# Side-chain replacements in a minibinder for an H-type lectin domain

The starting design is a 75-residue helical minibinder, modelled against an H-type lectin domain-containing protein from Streptomycetaceae (possibly a single domain of it).

Target: MSFIQTGKIDLRSDNPIETSGGNTSTFTRVTFPTPFPAGSNVVVLPLTQTFNGPETPGIRVHDVTNTGFLIRLNEVYAGATKSDGKHTTETIGWLAATV

Starting binder: MSSSSESEDEELRRLARAMLQSARTDPSNAGVLRLMLRALRRSTDPTDQRLYRYAKRYVQEEPDLQELVGFNFDS

Predicted starting complex, target first:
Amino acid sequence: MSFIQTGKIDLRSDNPIETSGGNTSTFTRVTFPTPFPAGSNVVVLPLTQTFNGPETPGIRVHDVTNTGFLIRLNEVYAGATKSDGKHTTETIGWLAATV
Amino acid sequence: MSSSSESEDEELRRLARAMLQSARTDPSNAGVLRLMLRALRRSTDPTDQRLYRYAKRYVQEEPDLQELVGFNFDS
């Protein structure tokens, strides 16, 4: 039996860089189409699918549970300088699996 | 039927490549990727086994990915 789910989400950032660990006020929640069994140890791998902005999107994942996870684009650098944290819409694939 | 199976196979190949390339995008993904690869290796699901085999093939074809991923596909 497969313990893998996949999906895609269109994400952008209109927010400054988040640097405080645990602060998820600007994150988006992804809910799995089918929850993994309660008590499952779930890991998530984000997979950038597009190249729309000039810099890598700086993906952050947080609060991974059997029902979903939190995600945002948190671009930290624009070349050699600090990013303003904003990033145009990208399609982010995600793979979730029990381990 | 054959067409449906081939389309699923193409999606699995694309997924395997995207999964491995995530280590290039952010090296911190390598730890998560290794956990997923270990789970795929031990799975009895035919789809998981195919995904694992595609991932193994792509890493063998790109030596810098093998270093970035740090996973022993032969164990």

Binder helix 2 lies across hydrophobic strands of the target, with N29, V32, L33 and M36 meeting target L45. From helix 1, L15 touches target T6 and L95, while binder D45 and D48 hydrogen-bond to target S2.

None of these binders has been made or tested; all structures and binding effects are computed. Each design is compared with the parent sequence, meaning the best one so far, and every replacement is in the binder.

## Design 1

Q: Would you keep the R14Y+A18L+A39G+L40A variant or drop it?

A: Drop it; predicted binding suffers, and no reliable pose emerges. In the parent, R14 has no steady contact, A18 grazes target L47 and Q49, A39 meets target V99, and L40 meets target I4. Trimming the latter pair may cost hydrophobic contact, and glycine tends to loosen helices, but no single replacement can be blamed.

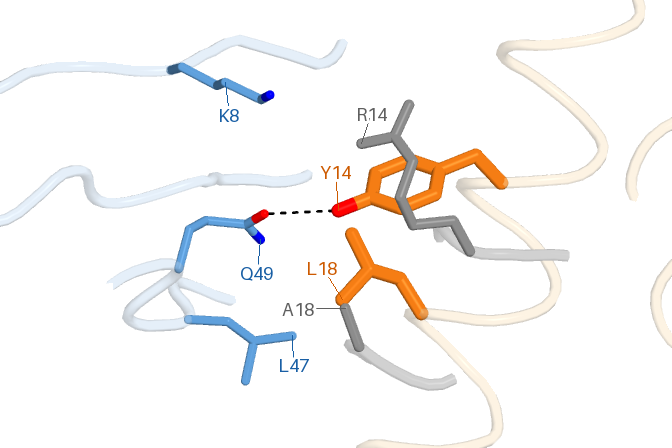
A18L and R14Y near target K8, L47 and Q49, with old side chains in gray, new ones in orange and target residues in blue. Throughout, dashed lines are the polar contacts of just the one model drawn; a bond that most other predictions lack is treated as absent in the text.

## Design 2

Q: Would M36W be a step backward for this binder?

A: Yes, predicted binding worsens. M36 sits mid-interface on helix 2, against target V43, V44, L45, L95, A96 and A97. With tryptophan there, the binder cannot be placed with confidence. The rigid double ring is probably too bulky for this space.

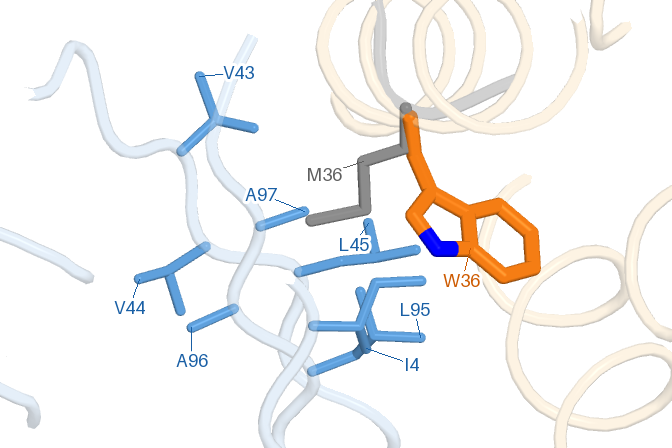
M36W, overlaid on the parent's pose, with target V43, L45, L95 and A97.

## Design 3

Q: Would the M19I+N29M+V32L variant outcompete the parent sequence for the target?

A: No, it is predicted to lose. Parent M19 brushes target L45, L47 and L95, N29 touches L45, and V32 rests on V43 and L45. The new residues are all hydrophobic, yet the pose becomes uncertain, which suggests that shape matters as well as greasiness.

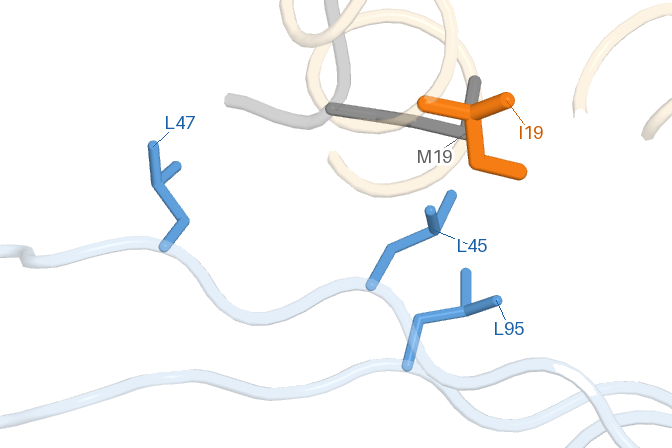
M19I beside target L45, L47 and L95.

## Design 4

Q: Does A39L render the binder less effective at binding the target?

A: Yes, less effective in the prediction, with no dependable pose. A39, on helix 2, sets its methyl group against V99, the target's last residue. Leucine may need more room than this close approach allows.

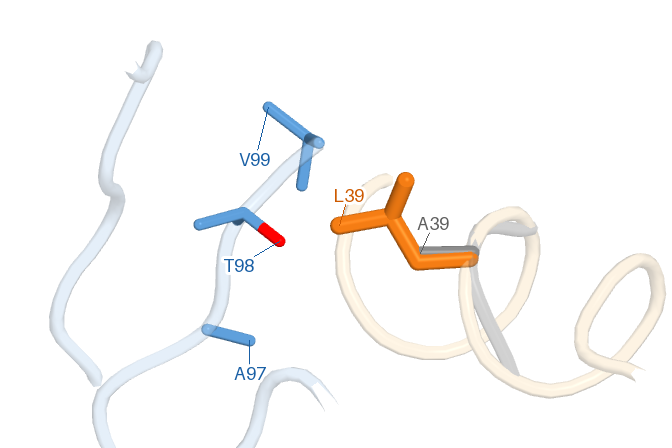
A39L, overlaid on the parent's pose, near target A97, T98 and V99.

## Design 5

Q: If A18G+L33F+L35A+L51Q were the only difference from the parent sequence, would binding remain the same?

A: No, it is expected to decrease, and the placement is unresolved. Parent L33 leans on target L45 and L35 on V99, while A18 and L51 make only glancing contacts. A ring at 33, a shortened 35, a helix-weakening glycine or a polar 51 could each be responsible.

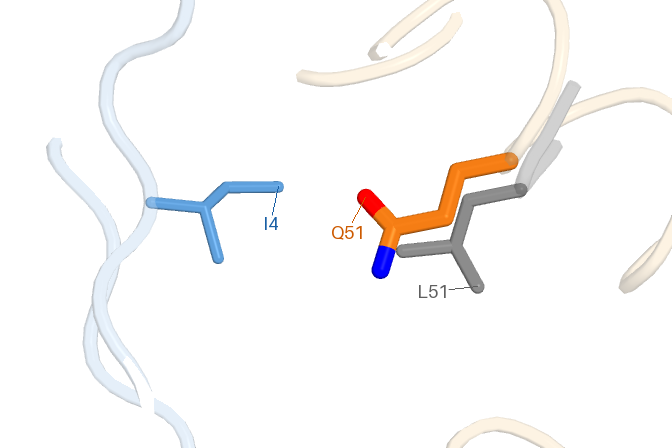
L51Q, overlaid on the parent's pose, near target I4.

## Design 6

Q: How does L33I+L35N+M36A alter the way the binder recognises the target?

A: Predicted recognition worsens, leaving no trustworthy pose. These helix 2 residues cover target L45, V99 and the patch around V43 and A97. Alanine at 36 and polar asparagine at 35 plausibly leave that nonpolar surface underfilled, though their effects cannot be separated from L33I.

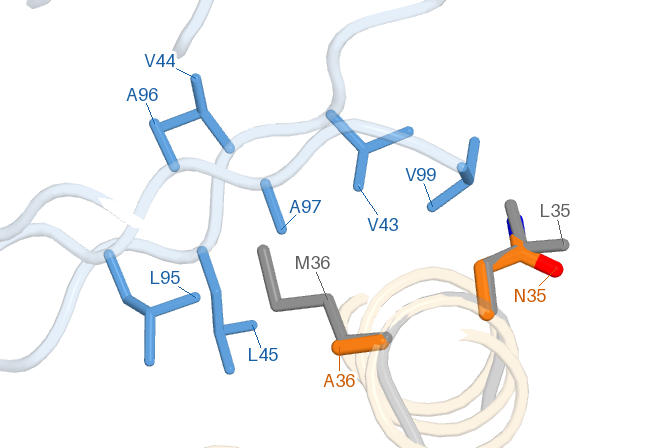
M36A and L35N, overlaid on the parent's pose, with target V43, L45, A97 and V99.

## Design 7

Q: Is the V32I+A39M+L51M variant one to keep or to drop?

A: One to drop; computed binding suffers, and the binder finds no clear position. V32, facing target V43 and L45, and A39, facing V99, both grow, so helix 2 may be crowded away from the target. The replacement of L51, near target I4, could also contribute.

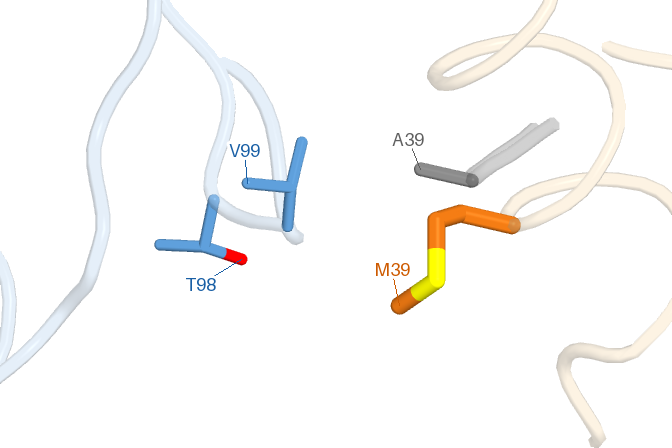
A39M beside target T98 and V99.

## Design 8

Q: Would L51M alone be a step backward?

A: Yes, modelled binding worsens, again without a credible pose. L51, on helix 3, only skims target I4, so its target contacts do not explain the result. Leucine might instead help hold the binder's helices together.

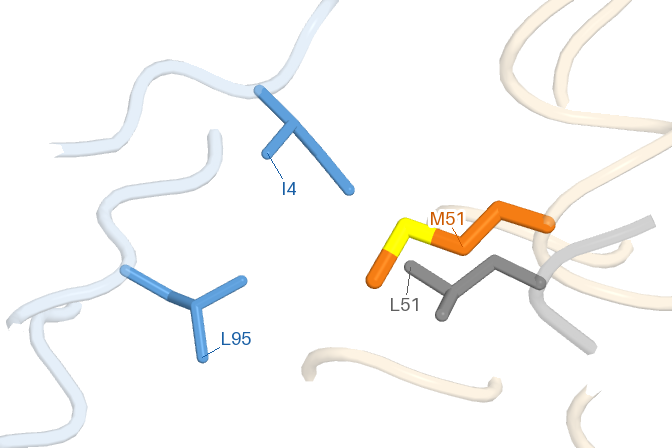
L51M near target I4 and L95.

## Design 9

Q: Would R14Y+L15R+A18R+L35M outcompete the parent sequence?

A: No, it would plausibly lose, as predicted binding falls and the pose is in doubt. L15 normally lies against target T6 and L95, and A18 is close to L47. Arginines would bring charge to this largely nonpolar area, a possible cause, although R14 and the V99-facing L35 change too.

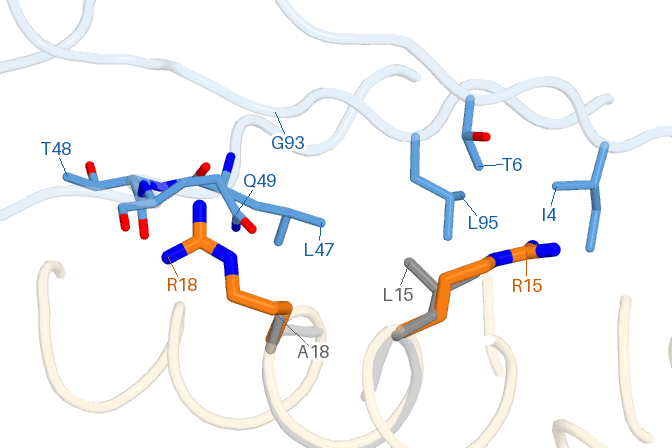
L15R and A18R, overlaid on the parent's pose, with target T6, L47, Q49 and L95.

## Design 10

Q: Does S7E+A18N+V32I+Y58L make the binder less effective?

A: Yes, it is predicted to be less effective and has no well-defined pose. Parent S7 and Y58 make no lasting target contact. A polar residue at 18, near target L47, or extra bulk at 32, over V43 and L45, may be at fault, but indirect effects remain possible.

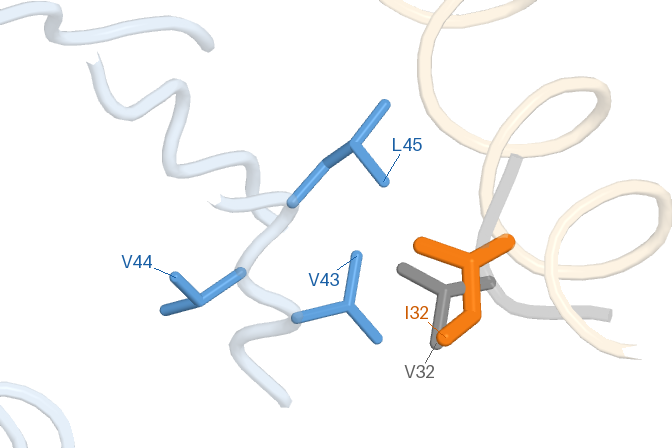
V32I beside target V43, V44 and L45.

## Design 11

Q: With L15Q+S22Q+A39S+L40F as the only difference, would binding stay the same?

A: No, predicted binding decreases, and no convincing arrangement appears. Polar groups replace L15 and A39, which contact target L95 and V99 respectively. Larger residues replace S22, near target P46, and L40, against target I4. Poorer hydrophobic matching and crowding are both plausible.

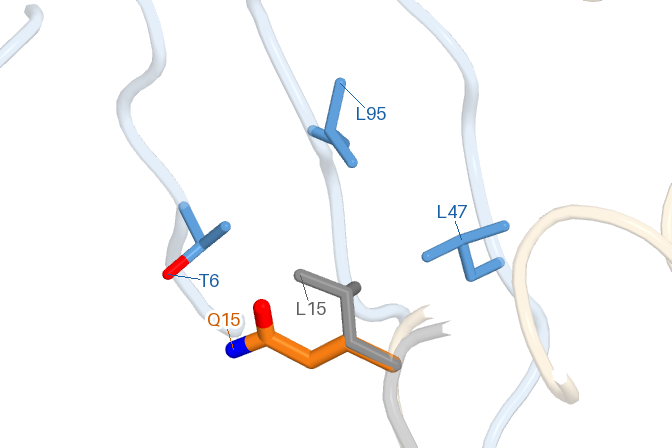
L15Q, overlaid on the parent's pose, with target T6, L47 and L95.

## Design 12

Q: How does S22A alter recognition of the target?

A: Recognition worsens in the model, and the pose becomes unreliable. S22, on helix 1, lightly touches target L45, P46 and L47. Alanine removes only the hydroxyl, so that small polar group may matter more than these faint contacts suggest.

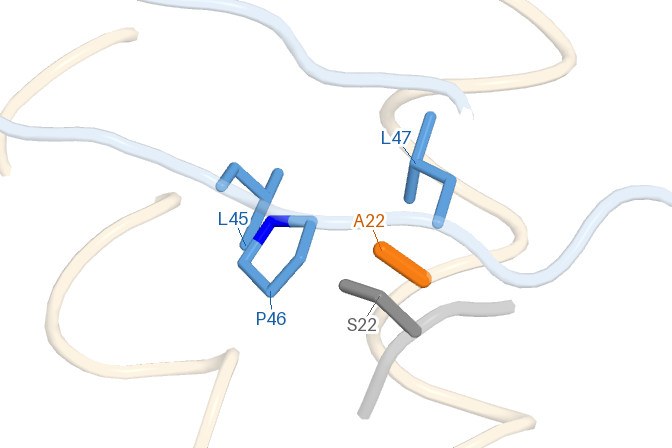
S22A beside target L45, P46 and L47.

## Design 13

Q: Would you keep V32W or drop it?

A: Drop it; binding is predicted to suffer, with no settled placement. V32 sits against target V43 and L45, where tryptophan probably cannot fit. The designs carrying leucine or isoleucine here agree with a size limit, though they contain other replacements.

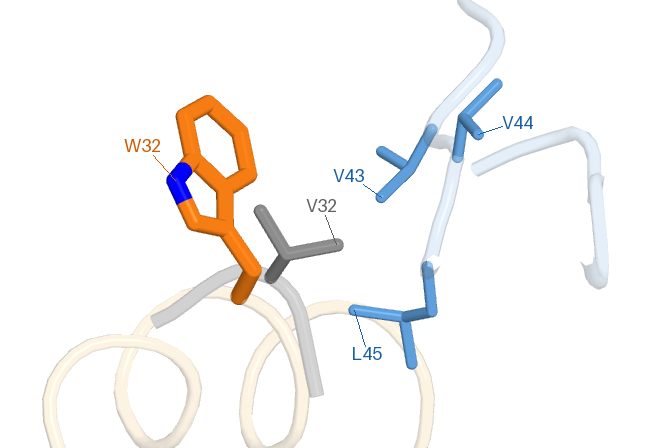
V32W beside target V43, V44 and L45.

## Design 14

Q: Would M36I be a step backward for this binder?

A: No, it is a large step forward in predicted binding. Isoleucine retains methionine's contacts with target V43, L45, L95 and A97, and gives up V44 and A96. The gain therefore seems to come from fit: a compact, less flexible side chain may seat better on these strands, where tryptophan looks too large and alanine perhaps too small. M36I joins the parent sequence.

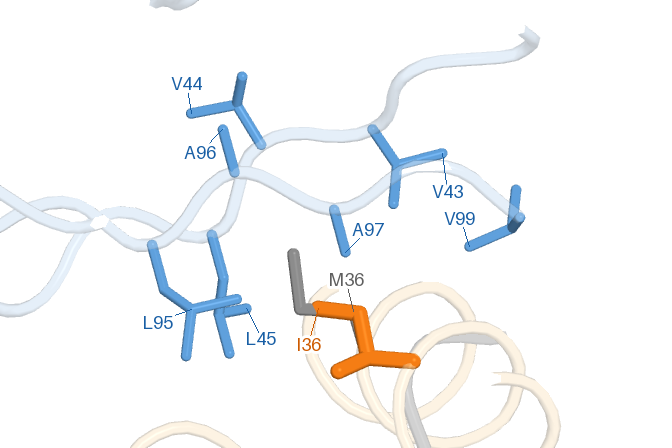
M36I with target V43, L45, L95 and A97.

## Design 15

Q: Would T25Q+D26Q+D48M outcompete the parent sequence for the target?

A: Yes, plausibly it would; predicted binding improves. T25 and D26, at the end of helix 1 and in the following loop, have no stable target contacts. The longer glutamines touch the target and hydrogen-bond to its backbone, Q25 at T48 and Q26 at I59.

On helix 3, D48 has hydrogen bonds to target S2 and the F3 backbone, which M48 trades for nonpolar contact with I4. Elsewhere, binder N29 gains target P46, while I36 loses L95 and binder S43 loses F3. The glutamines' reach may explain the gain, but none of the replacements is tried alone. All three carry forward.

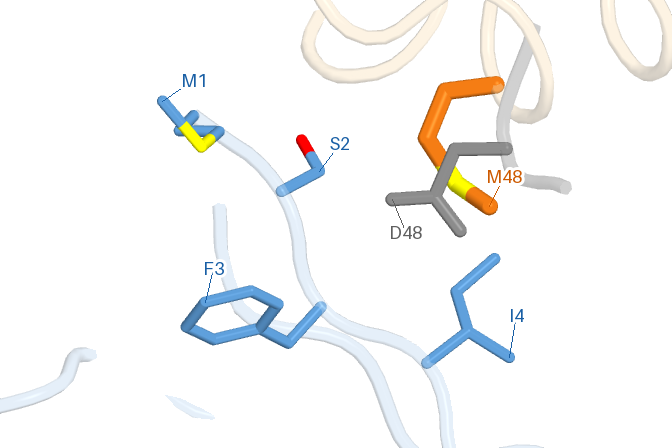
D48M near target M1, S2, F3 and I4.

## Design 16

Q: Does S3E+A18I+Q21F+V32A render the binder less effective at binding the target?

A: No, it is predicted to be more effective. On helix 1, A18 only grazes target L47, whereas I18 presses against both L47 and L95. F21 also meets L47, where Q21 has no consistent contact. A32 keeps valine's contact with target L45 but gives up V43, and position 3 has no steady contact either way.

Binder S22 now hydrogen-bonds to the target P46 backbone, suggesting a use for its hydroxyl. Q25 gains target T56, and M48 loses I4. Better coverage of L47 and a closer seat for helix 2 may both help, but the credit belongs to the group, and all four replacements are kept.

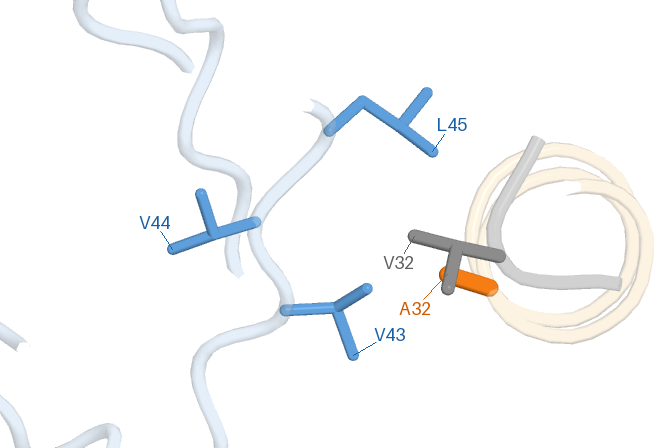
V32A beside target V43, V44 and L45.

## What this target wants from a binder

The best design overall is design 16, combining S3E+A18I+Q21F+T25Q+D26Q+V32A+M36I+D48M. Its predicted binding is far better than the start's, and its interface is modelled with confidence.

Final binder: MSESSESEDEELRRLARIMLFSARQQPSNAGALRLILRALRRSTDPTMQRLYRYAKRYVQEEPDLQELVGFNFDS

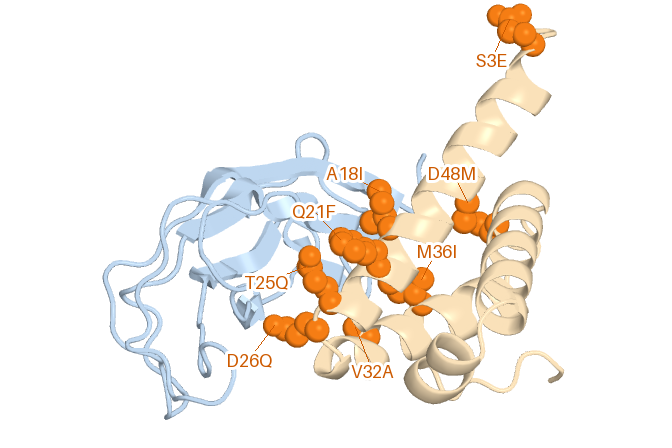
The final complex, with the target in pale blue, the binder in pale orange and side chains that differ from the start as orange spheres.

The predictions favor a closely fitted hydrophobic center. Binder I36 covers target V43, L45 and A97, and is the only replacement shown to help on its own. Around it, A32 and L33 meet L45, and L35 meets V43. On helix 1, nonpolar L15, I18 and M19 gather around target L95, with I18 and F21 covering L47. At the edge, small A39 meets target V99, while D45 and M48 touch F3.

They also favor neutral polar side chains that can reach the target's backbone: serine at 22 for P46, glutamine at 25 for T48, and glutamine at 26 for I59.

Avoid tryptophan at 32 or 36, leucine at 39, alanine at 22 and methionine at 51, each of which lowers predicted binding of the starting design by itself. Polar or charged residues at 15, 18 and 35 also look unfavorable, though that evidence comes only from combined replacements.